User: The target is a glycerol dehydratase reactivase beta/small subunit family protein from Vallitalea.

Target sequence: MEHRRPEIHVCYSRQNKEYVKDILAGIEEEGLFSYSYETKDCDAITSAYEASESSLLGVGISVVNSHIVLHVSNLKVGEPLLKIDIADRSSFRVFGNNAARYVKGMPFKL

Starting antibody Fv, numbered sequentially along each chain: VH: QITLKESGPTLVKPTQTLTLTCTVSGFSLTDYLVHWIRQPPGKALEWLGVIDIFGLESYNAAFMSRLTITKDNSKNQVVLTMNNMDPVDTATYYCARVTRPDGNLDYWGQGTLVTVSS VL: DIQMTQSPSSLSASVGDRVTITCKASQDIYYYLAWYQQKPGKAPKLLIYDTSNRYTGVPDRFSGSGYGTDFTFTISSLQPEDIATYFCQQSDDFSLTFGQGTKLEIK

The two are predicted to dock like this:
């Protein structure tokens, strides 16, 4: 319904909003669009999966509780693609890069 | 009937590891998150951590170096492990459930008092 | 961490009185605030969630209001069974934090 263009979807819990910008920047560096929205869901894995299902690219990221999770719509809900801790702030940009690289079929950055 | 019950030792010595088990009944750990919360005598409740329906943990930063929360869905158990106990860790320890996504702590265990002393 | 500060720390009131307890958050928590009742030797019991919603089975003399950083819990007509300590709790951040509590006594 909304956001019918090919974007990686990024959902975040309200208090985690500030962490989102580096992830979005990472996606943009790889030449893809993103859409971010707030969620009250307290389950990081489910939230990332739902974001992937709403994405035309089939890729979703959640920034919920202490976790950042990359999920894709063709995986089992309980088996996300990648996850890191919000304490790993230096990794946020690369996490966004890797979400986009998954879409493009490129190898992940270290 | 929905119940949570904490079990484990009530007396530990400083530096020892505390292991507490929360046994749940009347609901599935695949549907509800479980939190661990403690209350030092006469003091405010302190949140320790949560384990979600897929087994993903989040911890209070002040304790995260000493805490592990695990669960076994088939045994209806959530386990708190806390290393290097100190007398300041003396508290009543509770497990409580929350419904995704609402975040309400609607059912609590009765609590277990853990005393840390020589 | 979001710090929750309650006032007063203790309160004495008569049966039938209107009782008001306040809770202040160190930063904006929207409306994600709950109130709990804790009787001696017992676990907390959820009364109010999302600022103003009464949990199932909670008498309508209990109410809550507020938004942002300033929240109020009210007992419209105090009953003898309401002797307890009352706590606020924010859930806007996953690292849940609780107020210090208000000890309510009759008389």
């Amino acid at each position: 319904m909304e956001h019918r263009r090919p974007e990686i979807h990024v959902c975040y819990s309200r208090q985690n909003k500030e962490y989102v910008k580096d992830i979005l920047a990472g996606i943009e560096e790889e030449g893809l669009f993103s859409y971010s929205y707030e969620t009250k869901d307290c389950d990081a894995i489910t939230s990332a999966y739902e974001a992937s299902e709403s994405s035309l690219l089939g890729v979703g990221i959640s920034v919920v509780n202490s976790h950042i999770v990359l999920h894709v719509s063709n995986l089992k809900v309980g088996e996300p693609l990648l996850k890191i801790d919000i304490a790993d702030r230096s990794s946020f940009r690369v996490f966004g890069n890797n979400a986009a690289r998954y879409v493009k079929g490129m190898p992940f950055k270290l | 009937q929905i119940t949570l019950k904490e079990s484990g030792p009530t007396l530990v010595k400083p530096t020892q590891t505390l292991t507490l088990t929360c046994t749940v009944s009347g609901f599935s750990l695949t549907d509800y998150l479980v939190h661990w919360i403690r209350q030092p005598p006469g003091k405010a409740l302190e949140w320790l951590g949560v384990i979600d329906i897929f087994g993903l943990e989040s911890y209070n930063a002040a304790f995260m170096s000493r805490l592990t929360i695990t669960k076994d869905n088939s045994k209806n158990q959530v386990v708190l492990t806390m290393n290097n106990m100190d007398p300041v860790d003396t508290a009543t320890y509770y497990c409580a459930r929350v419904t995704r996504p609402d975040g309400n702590l609607d059912y609590w265990g009765q609590g277990t008092l853990v005393t840390v002393s020589s | 961490d979001i710090q929750m500060t309650q006032s007063p720390s203790s309160l004495s009131a008569s049966v039938g009185d209107r009782v008001t307890i306040t809770c202040k958050a160190s930063q904006d928590i929207y409306y994600y605030l709950a109130w709990y009742q804790q009787k001696p030797g017992k676990a907390p019991k959820l009364l109010i969630y999302d600022t103003s919603n009464r949990y199932t089975g909670v008498p309508d003399r209990f109410s809550g209001s507020g938004y942002g950083t300033d929240f109020t819990f009210t007992i419209s007509s105090l009953q003898p069974e309401d002797i307890a300590t009352y706590f606020c709790q924010q859930s806007d951040d996953f690292s849940l934090t609780f107020g210090q509590g208000t000890k309510l006594e009759i008389k």

All structures and binding effects discussed here are predictions, not experimental findings.

What happens with heavy-chain L to M at position 56, together with light-chain F to D at position 94?

Advisor: Predicted affinity decreases, so the starting design remains the template. Heavy-chain L56 rests against target I45, H67 and K83, and light-chain F94 against target N65, S66 and I86. The variant cannot be placed reliably. Trading an aromatic ring for a charge may cost packing, but either substitution could be responsible.

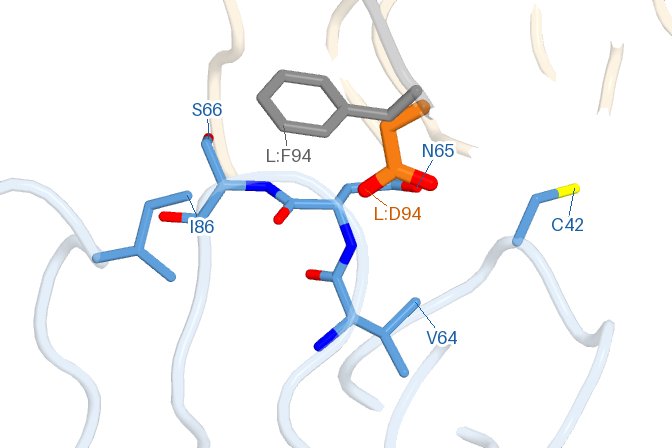
Light-chain F to D at position 94, overlaid on the template pose, with the old side chain gray, the new one orange, and target residues including N65, S66 and I86 blue. The close-ups each come from a single predicted structure, whose polar contacts are dashed; the text follows the consensus of the predictions, so the two can differ.

User: What about heavy-chain F to Y at position 54 and E to T at position 57?

Advisor: Predicted affinity increases greatly, and this variant becomes the template. Y54 keeps the ring's contacts with target I45, V77 and G78, and T57 keeps a backbone hydrogen bond to target H67. Elsewhere, heavy-chain I53 gains a backbone hydrogen bond to target D43, and light-chain D50 a salt bridge to target K40. The interface may settle more closely, though neither substitution can be credited alone.

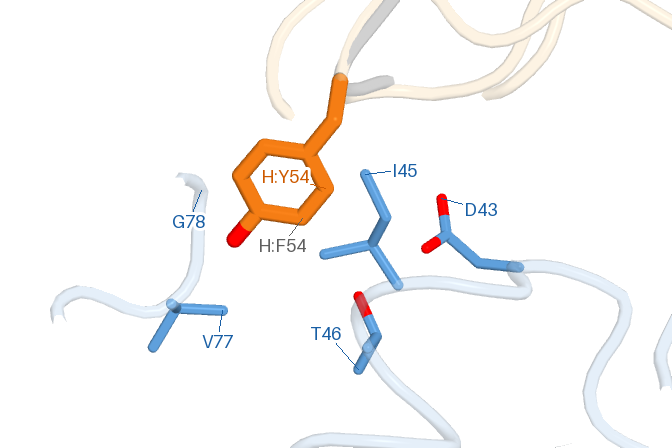
Heavy-chain F to Y at position 54, beside target I45, V77 and G78.

User: And heavy-chain V to N at position 98?

Advisor: This is computed to be favorable and joins the template. Both side chains only graze target C42, and the bond from heavy-chain I53 to target D43 disappears, so the contacts do not explain the gain.

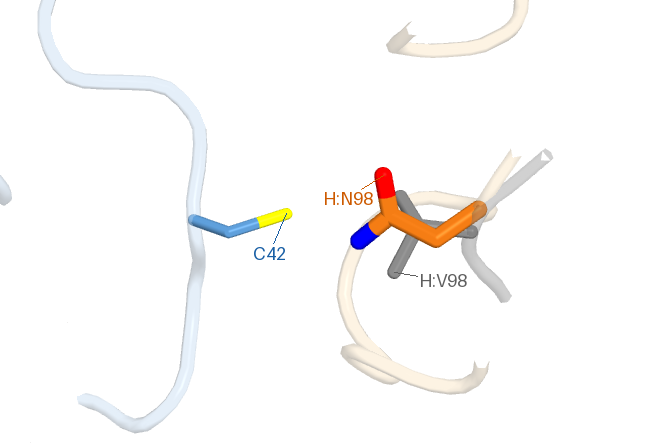
Heavy-chain V to N at position 98, near target C42.

User: How does light-chain Y to H at position 32 fare?

Advisor: By the model, it is much less likely to bind. Y32, in CDR-L1, lies against target K40, whereas histidine makes no lasting contact. Heavy-chain R100 also loses its packing against target D41. The larger ring probably supports the lysine's long side chain better.

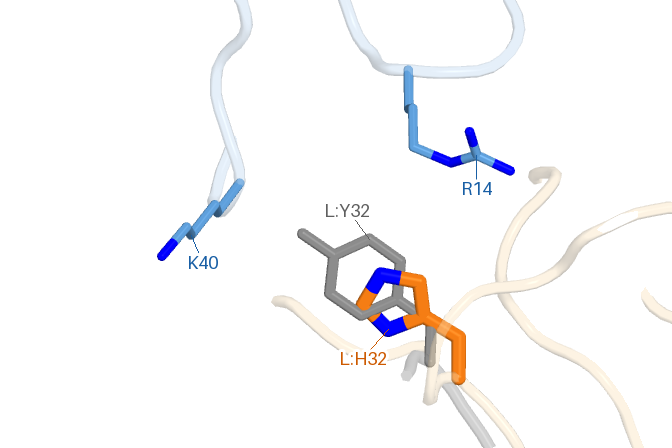
Light-chain Y to H at position 32, with target R14 and K40.

User: What about heavy-chain Y to L at position 54 and T to E at position 57?

Advisor: Predicted affinity falls sharply. In the template, Y54 covers target I45, V77 and G78, and the T57 backbone bonds to target H67, but the variant has no dependable placement. E57 makes that same bond in the starting design, which casts suspicion on the lost ring without isolating it.

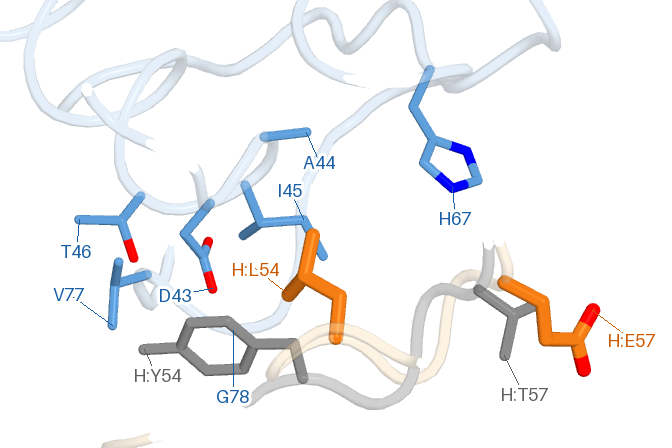
Heavy-chain Y to L at position 54 and T to E at position 57, overlaid on the template pose near target I45, H67 and V77.

User: What does light-chain D to G at position 93 do?

Advisor: It is computed to be strongly unfavorable. D93 sits against target Q15, which glycine hardly reaches. Light-chain Q27 and D92 also lose their hydrogen bonds to Q15, and D92 its packing there. Glycine's flexibility may loosen CDR-L3 and unsettle this whole cluster.

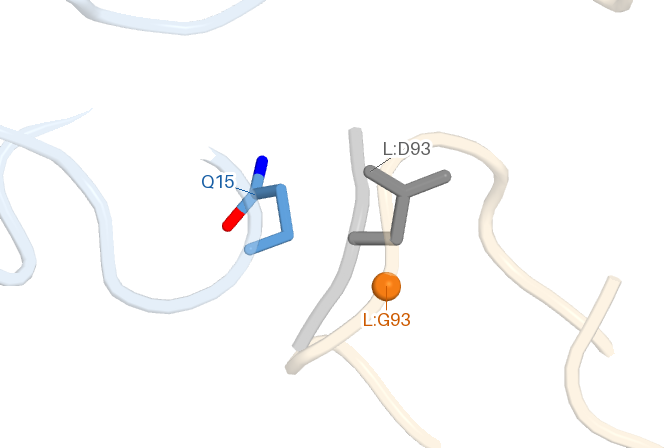
Light-chain D to G at position 93, beside target Q15.

User: And heavy-chain L to R at position 56?

Advisor: Predicted affinity decreases greatly. Leucine fits among target I45, H67 and K83, while arginine leaves the complex uncertain. A long, positive side chain plausibly suits neither the nonpolar isoleucine nor the like-charged lysine.

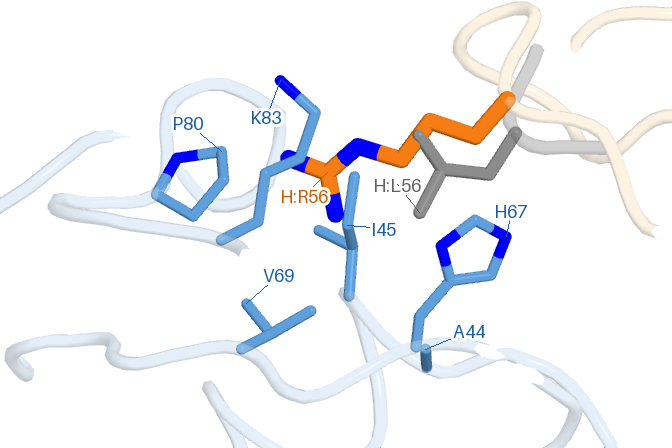
Heavy-chain L to R at position 56, overlaid on the template pose near target I45, H67 and K83.

User: Suppose heavy-chain L to F at position 56 comes with light-chain Y to W at position 30?

Advisor: The model makes this pair far less likely to bind. Heavy-chain L56 meets target I45, H67 and K83, and light-chain Y30 meets target R14, but no trustworthy arrangement emerges for their replacements. Both are bulkier, so crowding at either site is possible.

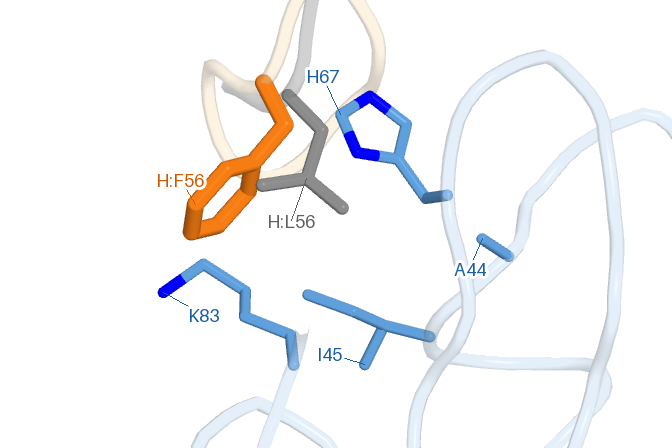
Heavy-chain L to F at position 56, overlaid on the template pose near target I45, H67 and K83.

User: What about heavy-chain Y to I at position 54?

Advisor: There is a large decrease in predicted affinity. Tyrosine spans target I45, V77 and G78, whereas the isoleucine variant finds no convincing position. Since phenylalanine makes the same contacts as tyrosine, this patch seems to need a flat ring more than hydrophobicity alone.

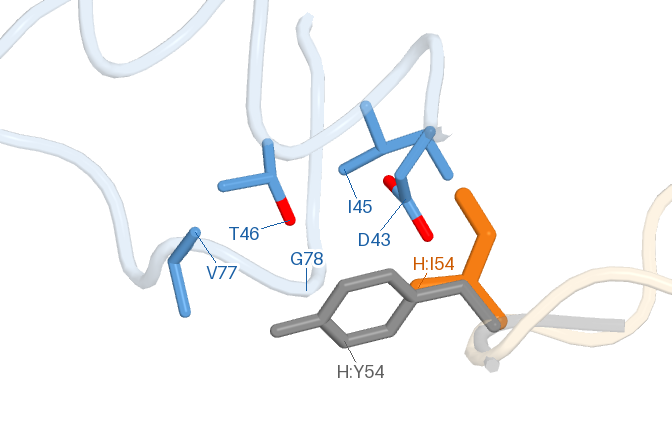
Heavy-chain Y to I at position 54, overlaid on the template pose near target I45, V77 and G78.

User: How does light-chain Y to W at position 30 do by itself?

Advisor: It is computed to be unfavorable. Both rings lie against target R14, so the contacts offer no clear cause. The loss is smaller than when heavy-chain F56 accompanies it, suggesting that the phenylalanine adds harm in that pair.

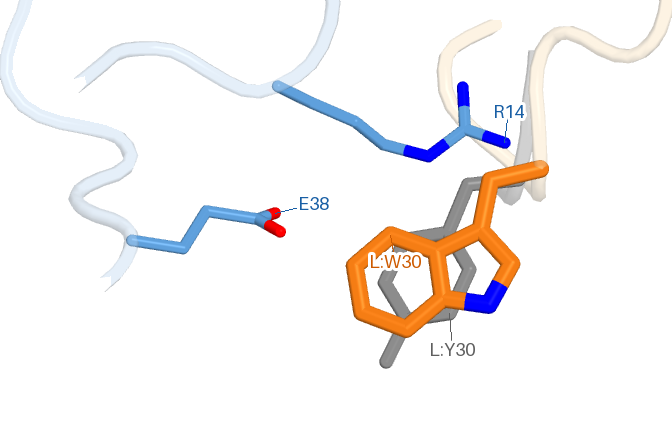
Light-chain Y to W at position 30, with target R14 and E38.

User: And light-chain F to L at position 94?

Advisor: Predicted affinity decreases. F94 touches target N65, S66 and I86, while leucine touches C42 and N65. Heavy-chain T57 gains a backbone hydrogen bond to target S66, but heavy-chain S58 loses its bond to that residue's backbone. Packing is also lost between heavy-chain R100 and target D41, and between light-chain D92 and target Q15. The ring may help keep both chains aligned.

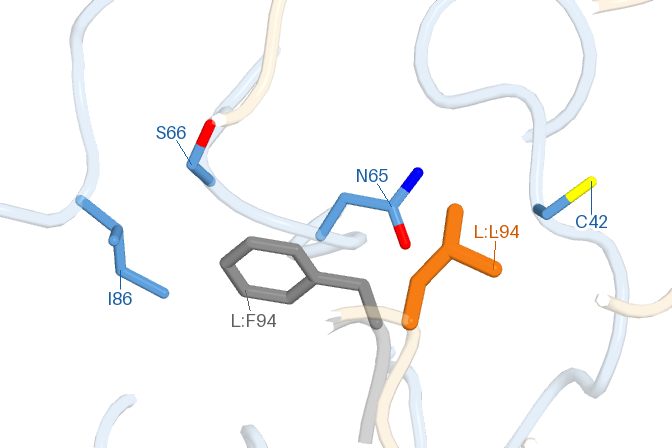
Light-chain F to L at position 94, with target C42, N65, S66 and I86.

User: What happens with heavy-chain Y to K at position 54 plus light-chain D to N at position 92?

Advisor: Binding becomes much less likely, by the model. In the template, heavy-chain Y54 covers the target's I45 patch, while light-chain D92 forms a salt bridge with target R14 and a hydrogen bond with Q15. The variant sits differently, with K54 against target S90 and N92 bonded backbone to backbone with target S66. Losing the ring, the negative charge or both may release the original arrangement.

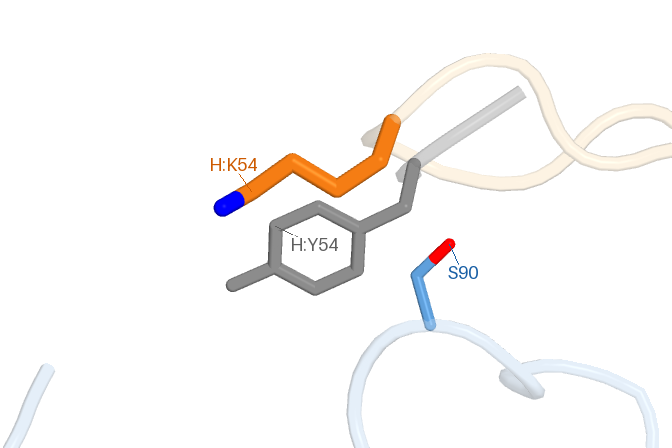
Heavy-chain Y to K at position 54 near target S90, with the template overlaid on the variant's pose.

User: What about heavy-chain L to Q at position 56 with light-chain Y to D at position 32?

Advisor: The pair is computed to be highly unfavorable, and its placement is unresolved. Glutamine puts a polar group where leucine meets target I45, H67 and K83, and aspartate removes the ring beside target K40. An opposite charge near that lysine apparently cannot make up for the lost packing, though the two effects are not separated.

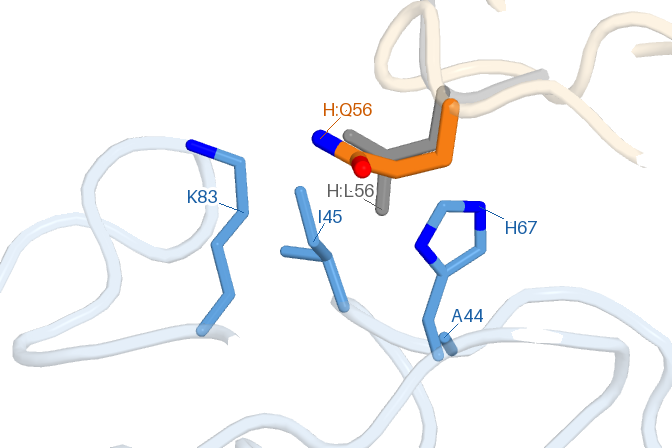
Heavy-chain L to Q at position 56, overlaid on the template pose near target I45, H67 and K83.

User: And heavy-chain R to F at position 100 with light-chain F to L at position 94?

Advisor: Predicted affinity drops steeply, with no reliable complex. Heavy-chain R100 lies along target D41, C42, D43 and T46, forming a salt bridge with D41 that phenylalanine cannot make. Light-chain L94 alone alters the contacts around target S66 but costs less, so losing arginine from this acidic stretch probably adds to the damage.

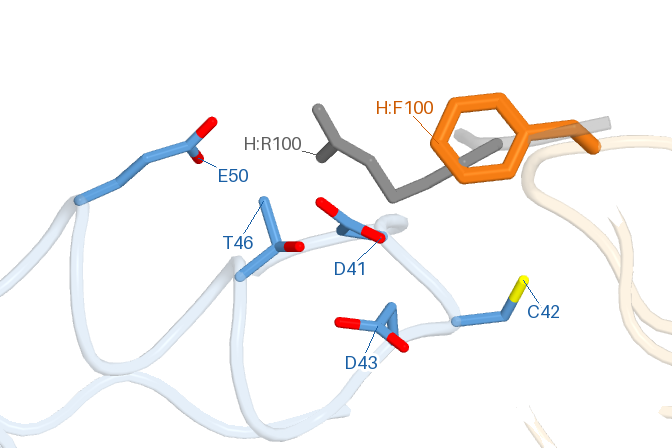
Heavy-chain R to F at position 100, with target D41, D43, T46 and E50.

User: What does heavy-chain P to N at position 101 do?

Advisor: Predicted affinity increases, and the substitution enters the template. Proline rests on target D41, while asparagine only brushes target K40. However, heavy-chain R100 gains a hydrogen bond between its backbone and that of target C42, and heavy-chain I53 regains its bond to target D43. Removing proline's constraint may let CDR-H3 fit better.

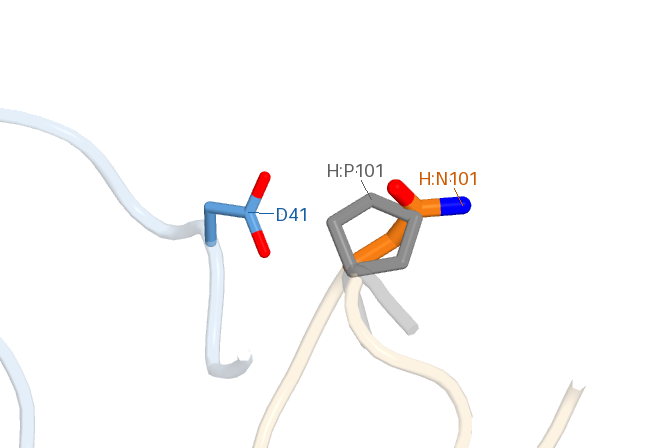
Heavy-chain P to N at position 101, beside target D41.

User: Which design ranks highest overall, and what does this target want from a binder?

Advisor: The best carries heavy-chain Y54, T57, N98 and N101 with the light chain unchanged. Its predicted affinity is far above the starting design's, and its interface is modelled with confidence.

Final sequence: VH: QITLKESGPTLVKPTQTLTLTCTVSGFSLTDYLVHWIRQPPGKALEWLGVIDIYGLTSYNAAFMSRLTITKDNSKNQVVLTMNNMDPVDTATYYCARNTRNDGNLDYWGQGTLVTVSS VL: DIQMTQSPSSLSASVGDRVTITCKASQDIYYYLAWYQQKPGKAPKLLIYDTSNRYTGVPDRFSGSGYGTDFTFTISSLQPEDIATYFCQQSDDFSLTFGQGTKLEIK

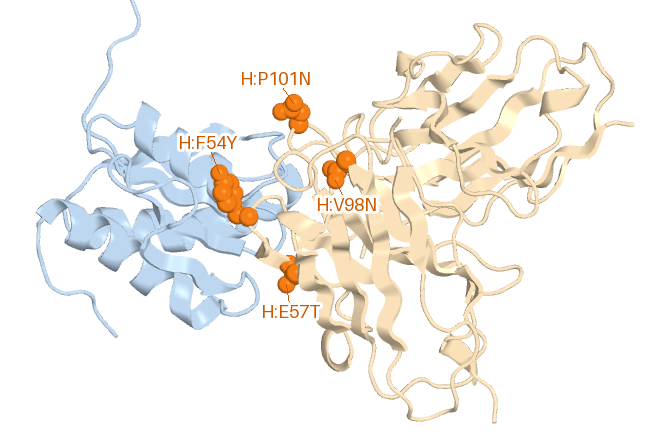
The whole final complex, with the target pale blue, the binder pale orange, and side chains that differ from the start as orange spheres.

On the heavy chain, the predictions favor an aromatic ring at position 54 over target I45, V77 and G78, leucine at 56 among target I45, H67 and K83, and arginine at 100, which in the best design pairs with target D41 and E50. Asparagine is favored at 98 and 101, perhaps through loop shape, while T57 is supported only alongside Y54.

On the light chain, they favor Y30 against target R14, Y32 against target K40, F94 beside target N65 and S66, and an intact polar cluster, including D92 and D93, around target R14 and Q15.

They argue against nonaromatic residues at heavy-chain 54, arginine and probably bulky or polar replacements at heavy-chain 56, glycine at light-chain 93, and resizing or removing those light-chain rings.